Biochemist: The target is a Lactobacillaceae protein annotated as dTDP-glucose pyrophosphorylase, possibly just one domain of it: MDKVILDPNILRKYTLNKYIEAERKNRYIAADLKRKATAYARDVFLQAITYNVSFSWPTKLKFDWYLPDRRIDPDNWTFTQKFIFDGMQRAQIGKRVFLDNDNVKNIKGFDHDFYVDKENPRLEIYEMEVVHEI

The starting binder is a 119-residue nanobody: QVQLVESGGGLVQAGGTLKLSCAASGSISSLDSMAWYRQAPGKQRELVASIYNDGSTDYADSVKGRFTISKDNAENTLYLRMNSLKPEDTAVYYCKAILLGPYVEKDYWGQGTQVTVSS

Where does it sit?

Structural biologist: Its CDR3 loop lies along the target's N-terminal stretch, Met1 to Ile5, and against a helix bearing Val44, Gln47, Ala48 and Tyr51, followed by Asn52 and Val53 in a loop. Numbering is sequential along each chain, not an antibody scheme. All structures and binding effects here are model predictions, so experiments might show something different.

Biochemist: What does Y103W do in the nanobody?

Structural biologist: Predicted binding is about the same, so the parent sequence, our best so far, stays. Like tyrosine, Trp103 hydrogen-bonds backbone to backbone with the target's Ile5 and rests against Val44 and Gln47. It adds contact with Asp43 and a backbone hydrogen bond to Gln47, but the binder's Val104 loses touch with Val53, perhaps cancelling the gain.

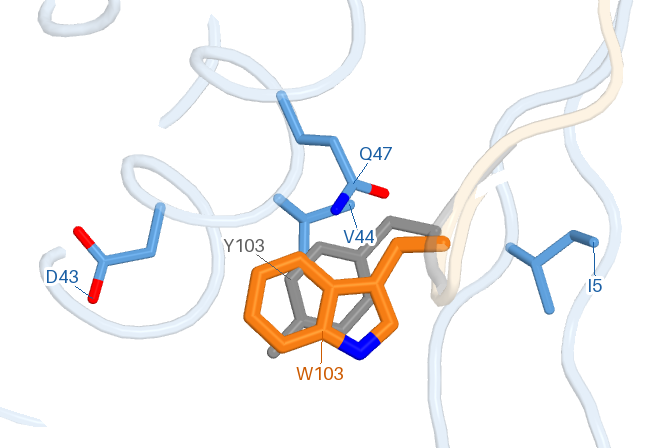
Y103W beside target Ile5, Asp43, Val44 and Gln47, with the old side chain gray, the new one orange and target residues blue. Only one of the repeated predictions is pictured each time, with dashes for its possible hydrogen bonds; the discussion ignores those that don't recur across predictions.

Biochemist: And Y103I?

Structural biologist: The modelled interface deteriorates. Ile103 keeps the Ile5 bond and the Gln47 contact but no longer reaches Val44. A shorter, branched side chain probably covers this helix less well than a ring, and a new salt bridge from the binder's Glu105 to Lys3 does not compensate.

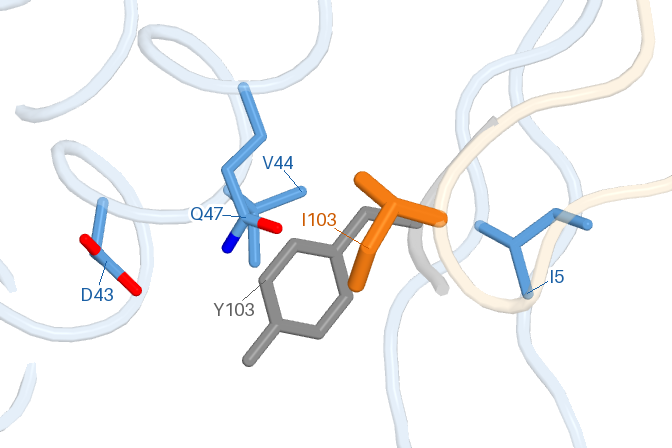
Y103I with target Ile5, Asp43, Val44 and Gln47.

Biochemist: What about V104W?

Structural biologist: Predicted affinity decreases sharply. Val104 nestles among the target's Ala48, Tyr51 and Val53, whereas the tryptophan design cannot be placed with confidence. The ring is presumably too large for that space.

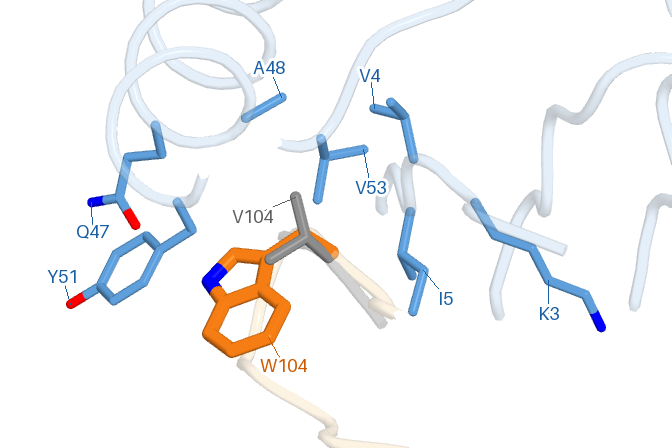
V104W with target Lys3, Val4, Ile5, Gln47, Ala48, Tyr51 and Val53.

Biochemist: How does Y108L fare?

Structural biologist: It scores level with the parent sequence and is not kept. Neither residue makes lasting contact with the target, which may explain the indifference, although the binder's Glu105 picks up contact with Ile5.

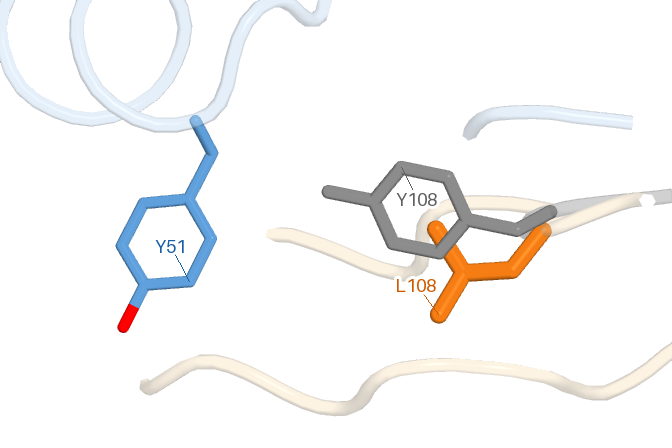
Y108L with target Tyr51.

Biochemist: And L99W?

Structural biologist: Predicted affinity hardly changes, so Leu99 stays. Both side chains lie against the target's Tyr51. Elsewhere, the binder's Glu105 pairs with Lys3 and its Lys106 hydrogen-bonds to the Tyr51 backbone, without net benefit.

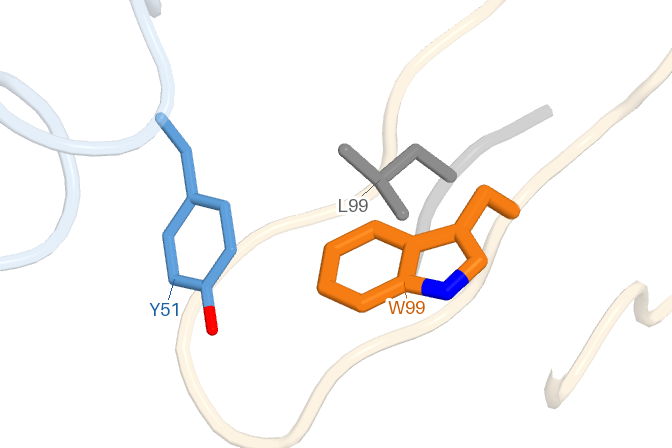
L99W with target Tyr51.

Biochemist: What happens with D107H?

Structural biologist: The modelled interface improves, and this design becomes the parent sequence. Asp107 puts a negative charge near the target's Asp2, and histidine probably relieves that repulsion. It still touches Met1 and keeps the backbone hydrogen bond to Asp2, though a bond to the Met1 backbone is missing in this model. The binder's Gln1 also gains a hydrogen bond to Asn52, and the Glu105 salt bridge to Lys3 forms.

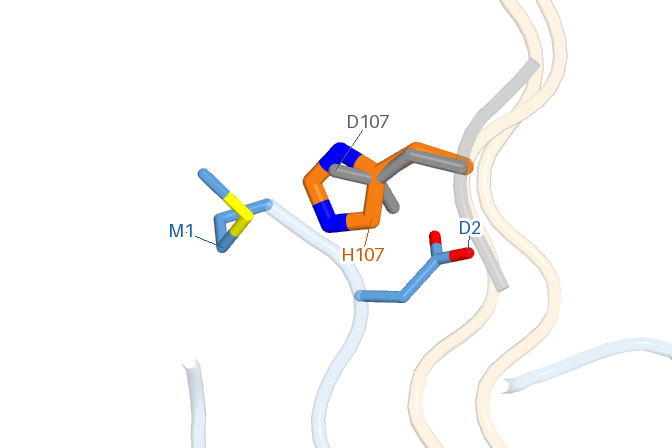
D107H with target Met1 and Asp2.

Biochemist: With His107 in place, what does L99I do?

Structural biologist: It is expected to hurt. Leucine sits against the target's Tyr51, while isoleucine only grazes it, and the binder's Gln1 loses its bond to Asn52. Since tryptophan is tolerated, reach seems to matter, and isoleucine carries its bulk closer to the backbone.

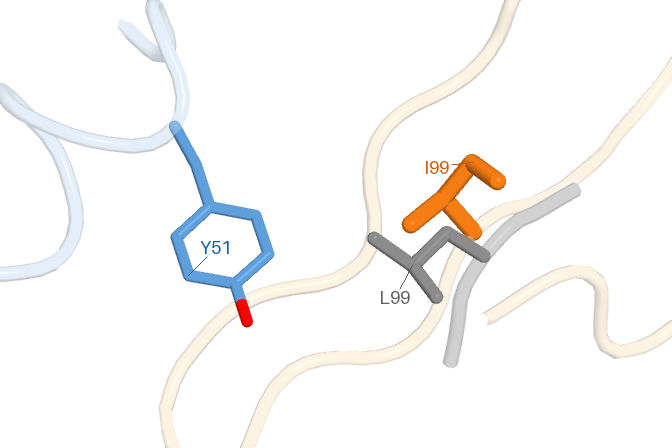
L99I with target Tyr51.

Biochemist: And V104W on this parent sequence?

Structural biologist: Predicted binding is much weaker. Once more, no reliable binding arrangement emerges to replace valine's fit against the target's Ala48, Tyr51 and Val53. His107 apparently does nothing to make room for the ring.

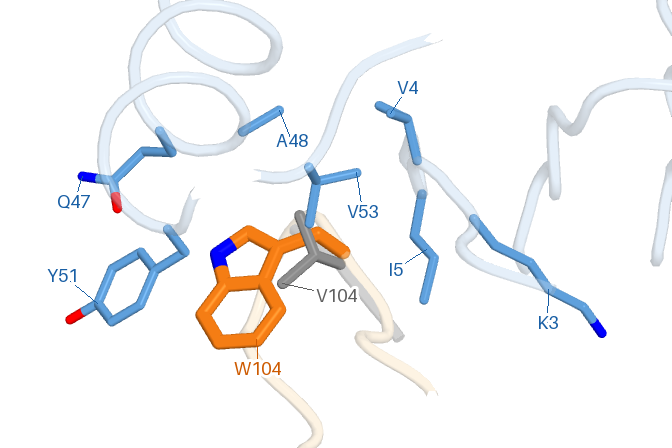
V104W in the His107 background, with target Lys3, Val4, Ile5, Gln47, Ala48, Tyr51 and Val53.

Biochemist: What about G101S?

Structural biologist: Predicted affinity increases, so Ser101 joins His107 in the parent sequence. Gly101 only brushes the target's Ile5, whereas serine settles against Tyr51. That added contact may be the reason, and replacing flexible glycine could also steady the loop.

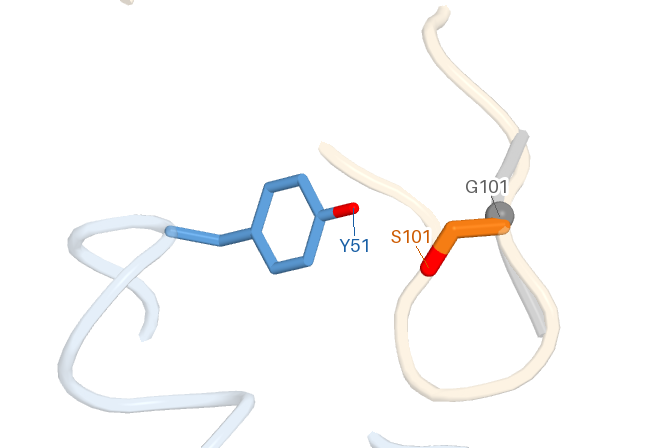
G101S with target Tyr51.

Biochemist: How does V104A compare?

Structural biologist: It scores below the parent sequence. Alanine merely skims the target's Lys3, Val4, Ile5, Tyr51 and Val53, and loses Ala48. The binder's Lys106 gains contact with Asn52, but a lone methyl group probably leaves valine's nonpolar niche underfilled.

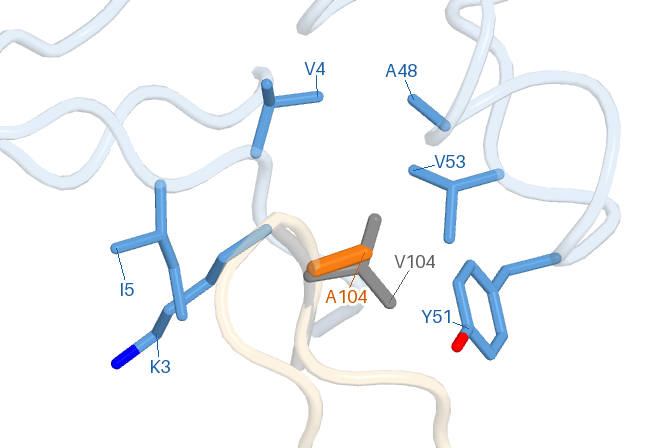
V104A with target Lys3, Val4, Ile5, Ala48, Tyr51 and Val53.

Biochemist: And P102K?

Structural biologist: The modelled interface is essentially unchanged, and Pro102 stays. Either residue makes only glancing contact with the target's Ile5, so this side chain seems to contribute little.

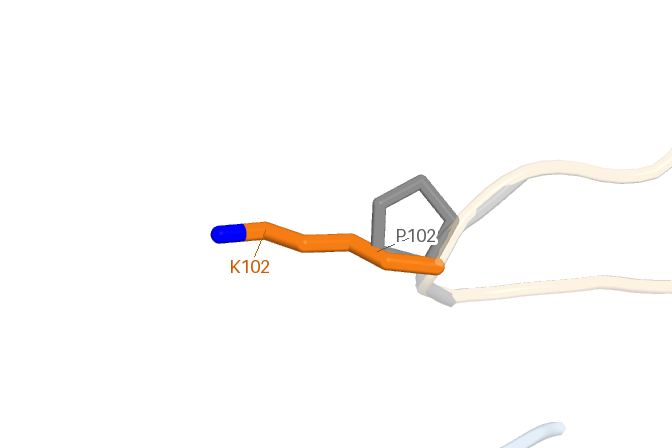
P102K, with no target residue close enough to be drawn.

Biochemist: What does K106G do?

Structural biologist: Predicted binding weakens. Lys106 lies against the target's Asp2 and Val53, forms a salt bridge with Asp2 and hydrogen-bonds to the Asn52 backbone. Glycine has neither the reach nor the charge, and the neighbouring bridge from Glu105 to Lys3 disappears too. New contacts from the binder's Gln1 to Asn52 and Tyr108 to the Tyr51 backbone do not make up for it.

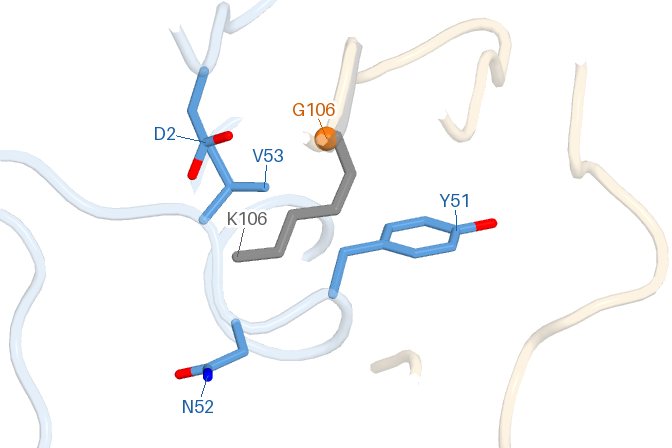
K106G with target Asp2, Tyr51, Asn52 and Val53.

Biochemist: How about Y103K?

Structural biologist: Predicted affinity decreases. Lys103 retains the contacts with the target's Ile5, Val44 and Gln47 and even adds a salt bridge to Asp43, so the contacts alone do not explain it. Taken with the tryptophan and isoleucine results, it suggests that a broad aromatic face suits this spot better than a flexible charged chain.

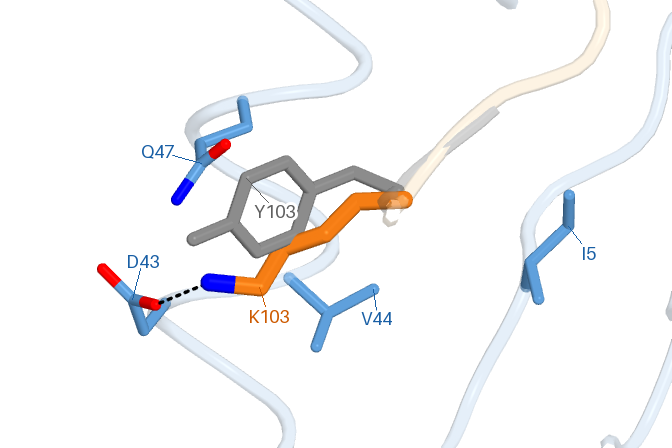
Y103K with target Ile5, Asp43, Val44 and Gln47.

Biochemist: And H107F?

Structural biologist: The modelled interface deteriorates. In the current parent sequence, His107 does hydrogen-bond to the target's Met1 backbone. Phenylalanine keeps the Met1 packing and the backbone bond to Asp2, but its ring cannot supply that polar link. So shedding the negative charge is probably only part of histidine's advantage.

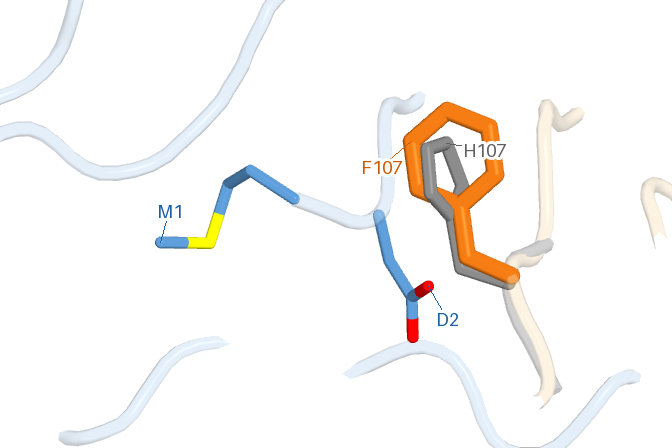
H107F with target Met1 and Asp2.

Biochemist: What happens with E105H?

Structural biologist: This swap is expected to hurt. Histidine preserves the backbone pairing and packing with the target's Lys3 and adds contact with Ile5, but the salt bridge goes. That attraction seems to outweigh any repulsion between Glu105 and the target's nearby Glu124.

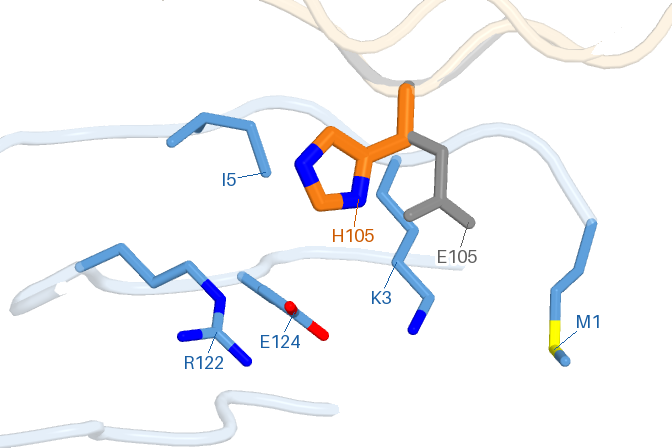
E105H with target Met1, Lys3, Ile5, Arg122 and Glu124.

Biochemist: And E105F?

Structural biologist: The design scores below the parent sequence. Phe105 still lies against the target's Lys3 with the backbone bond intact, but a nonpolar ring apparently cannot stand in for the charge pair.

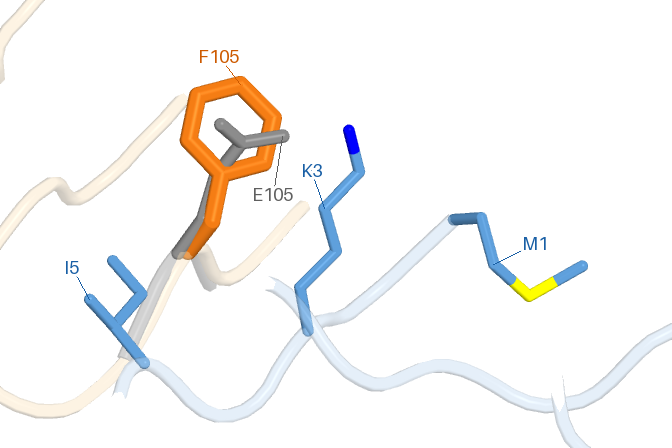
E105F with target Met1, Lys3 and Ile5.

Biochemist: What about V104Y?

Structural biologist: Predicted binding is far weaker. Tyr104 touches the target's Tyr51 and Val53 but loses Ala48, and the binder's Ser101 comes away from Tyr51. The ring probably cannot sit where valine does and displaces the loop, consistent with tryptophan being too bulky.

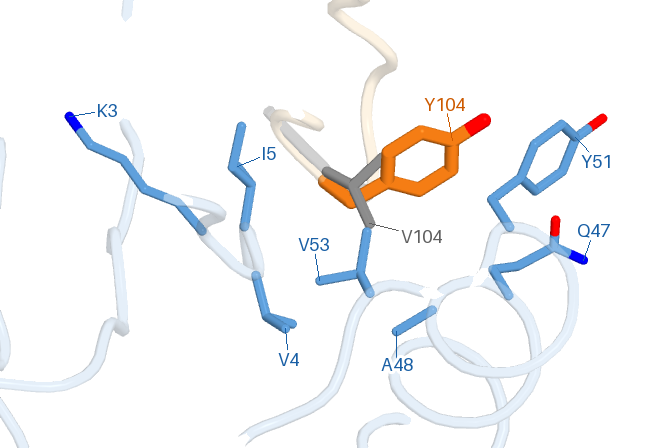
V104Y with target Lys3, Val4, Ile5, Gln47, Ala48, Tyr51 and Val53.

Biochemist: How does E105A fare?

Structural biologist: Predicted affinity falls. Alanine keeps the backbone bond and packing with the target's Lys3, and the binder's Gln1 gains contact with Asn52, but the salt bridge is absent. Small, polar and aromatic replacements all share that loss, which points to the charge as what matters.

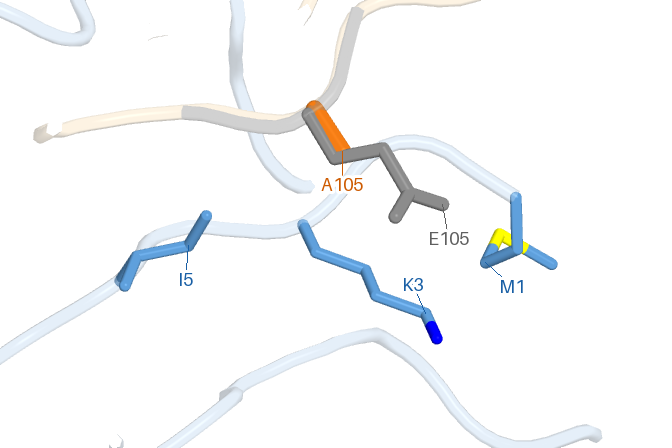
E105A with target Met1, Lys3 and Ile5.

Biochemist: Which design is best overall?

Structural biologist: The one carrying G101S+D107H, which scores far above the starting nanobody, with moderate confidence in its predicted interface. Its sequence is: QVQLVESGGGLVQAGGTLKLSCAASGSISSLDSMAWYRQAPGKQRELVASIYNDGSTDYADSVKGRFTISKDNAENTLYLRMNSLKPEDTAVYYCKAILLSPYVEKHYWGQGTQVTVSS

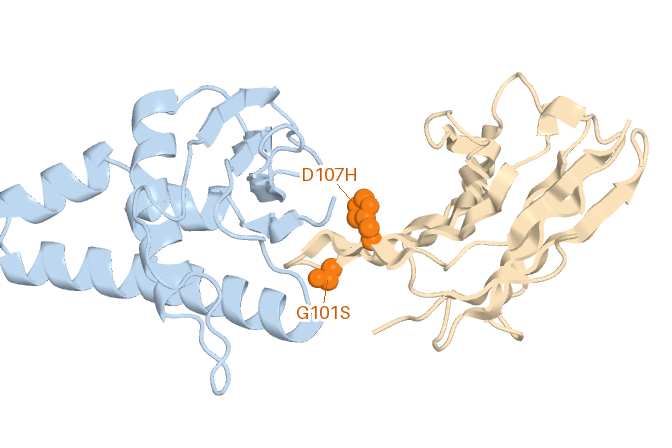
The whole final complex, with the target pale blue, the binder pale orange and the side chains changed by G101S+D107H as orange spheres.

Biochemist: So what does this target want from a binder?

Structural biologist: The predictions favor a CDR3 that runs along the target's N-terminal strand, with backbone bonds from binder positions 103 and 105 to Ile5 and Lys3, and side chains matched to the surface around it. Toward the helix, that means an aromatic ring at 103 over Val44 and Gln47, and a compact valine at 104 among Ala48, Tyr51 and Val53. Leucine or tryptophan at 99 and serine at 101 supply contact with Tyr51. Toward the N-terminus, they favor glutamate at 105 for Lys3, lysine at 106 for Asp2, and histidine at 107 beside Met1. Positions 102 and 108 each tolerate the swap tried there.

Above all, the predictions argue against a bulky ring at 104. They also disfavor alanine there, isoleucine at 99, isoleucine or lysine at 103, removing the charged side chain at 105 or 106, and aspartate or phenylalanine at 107.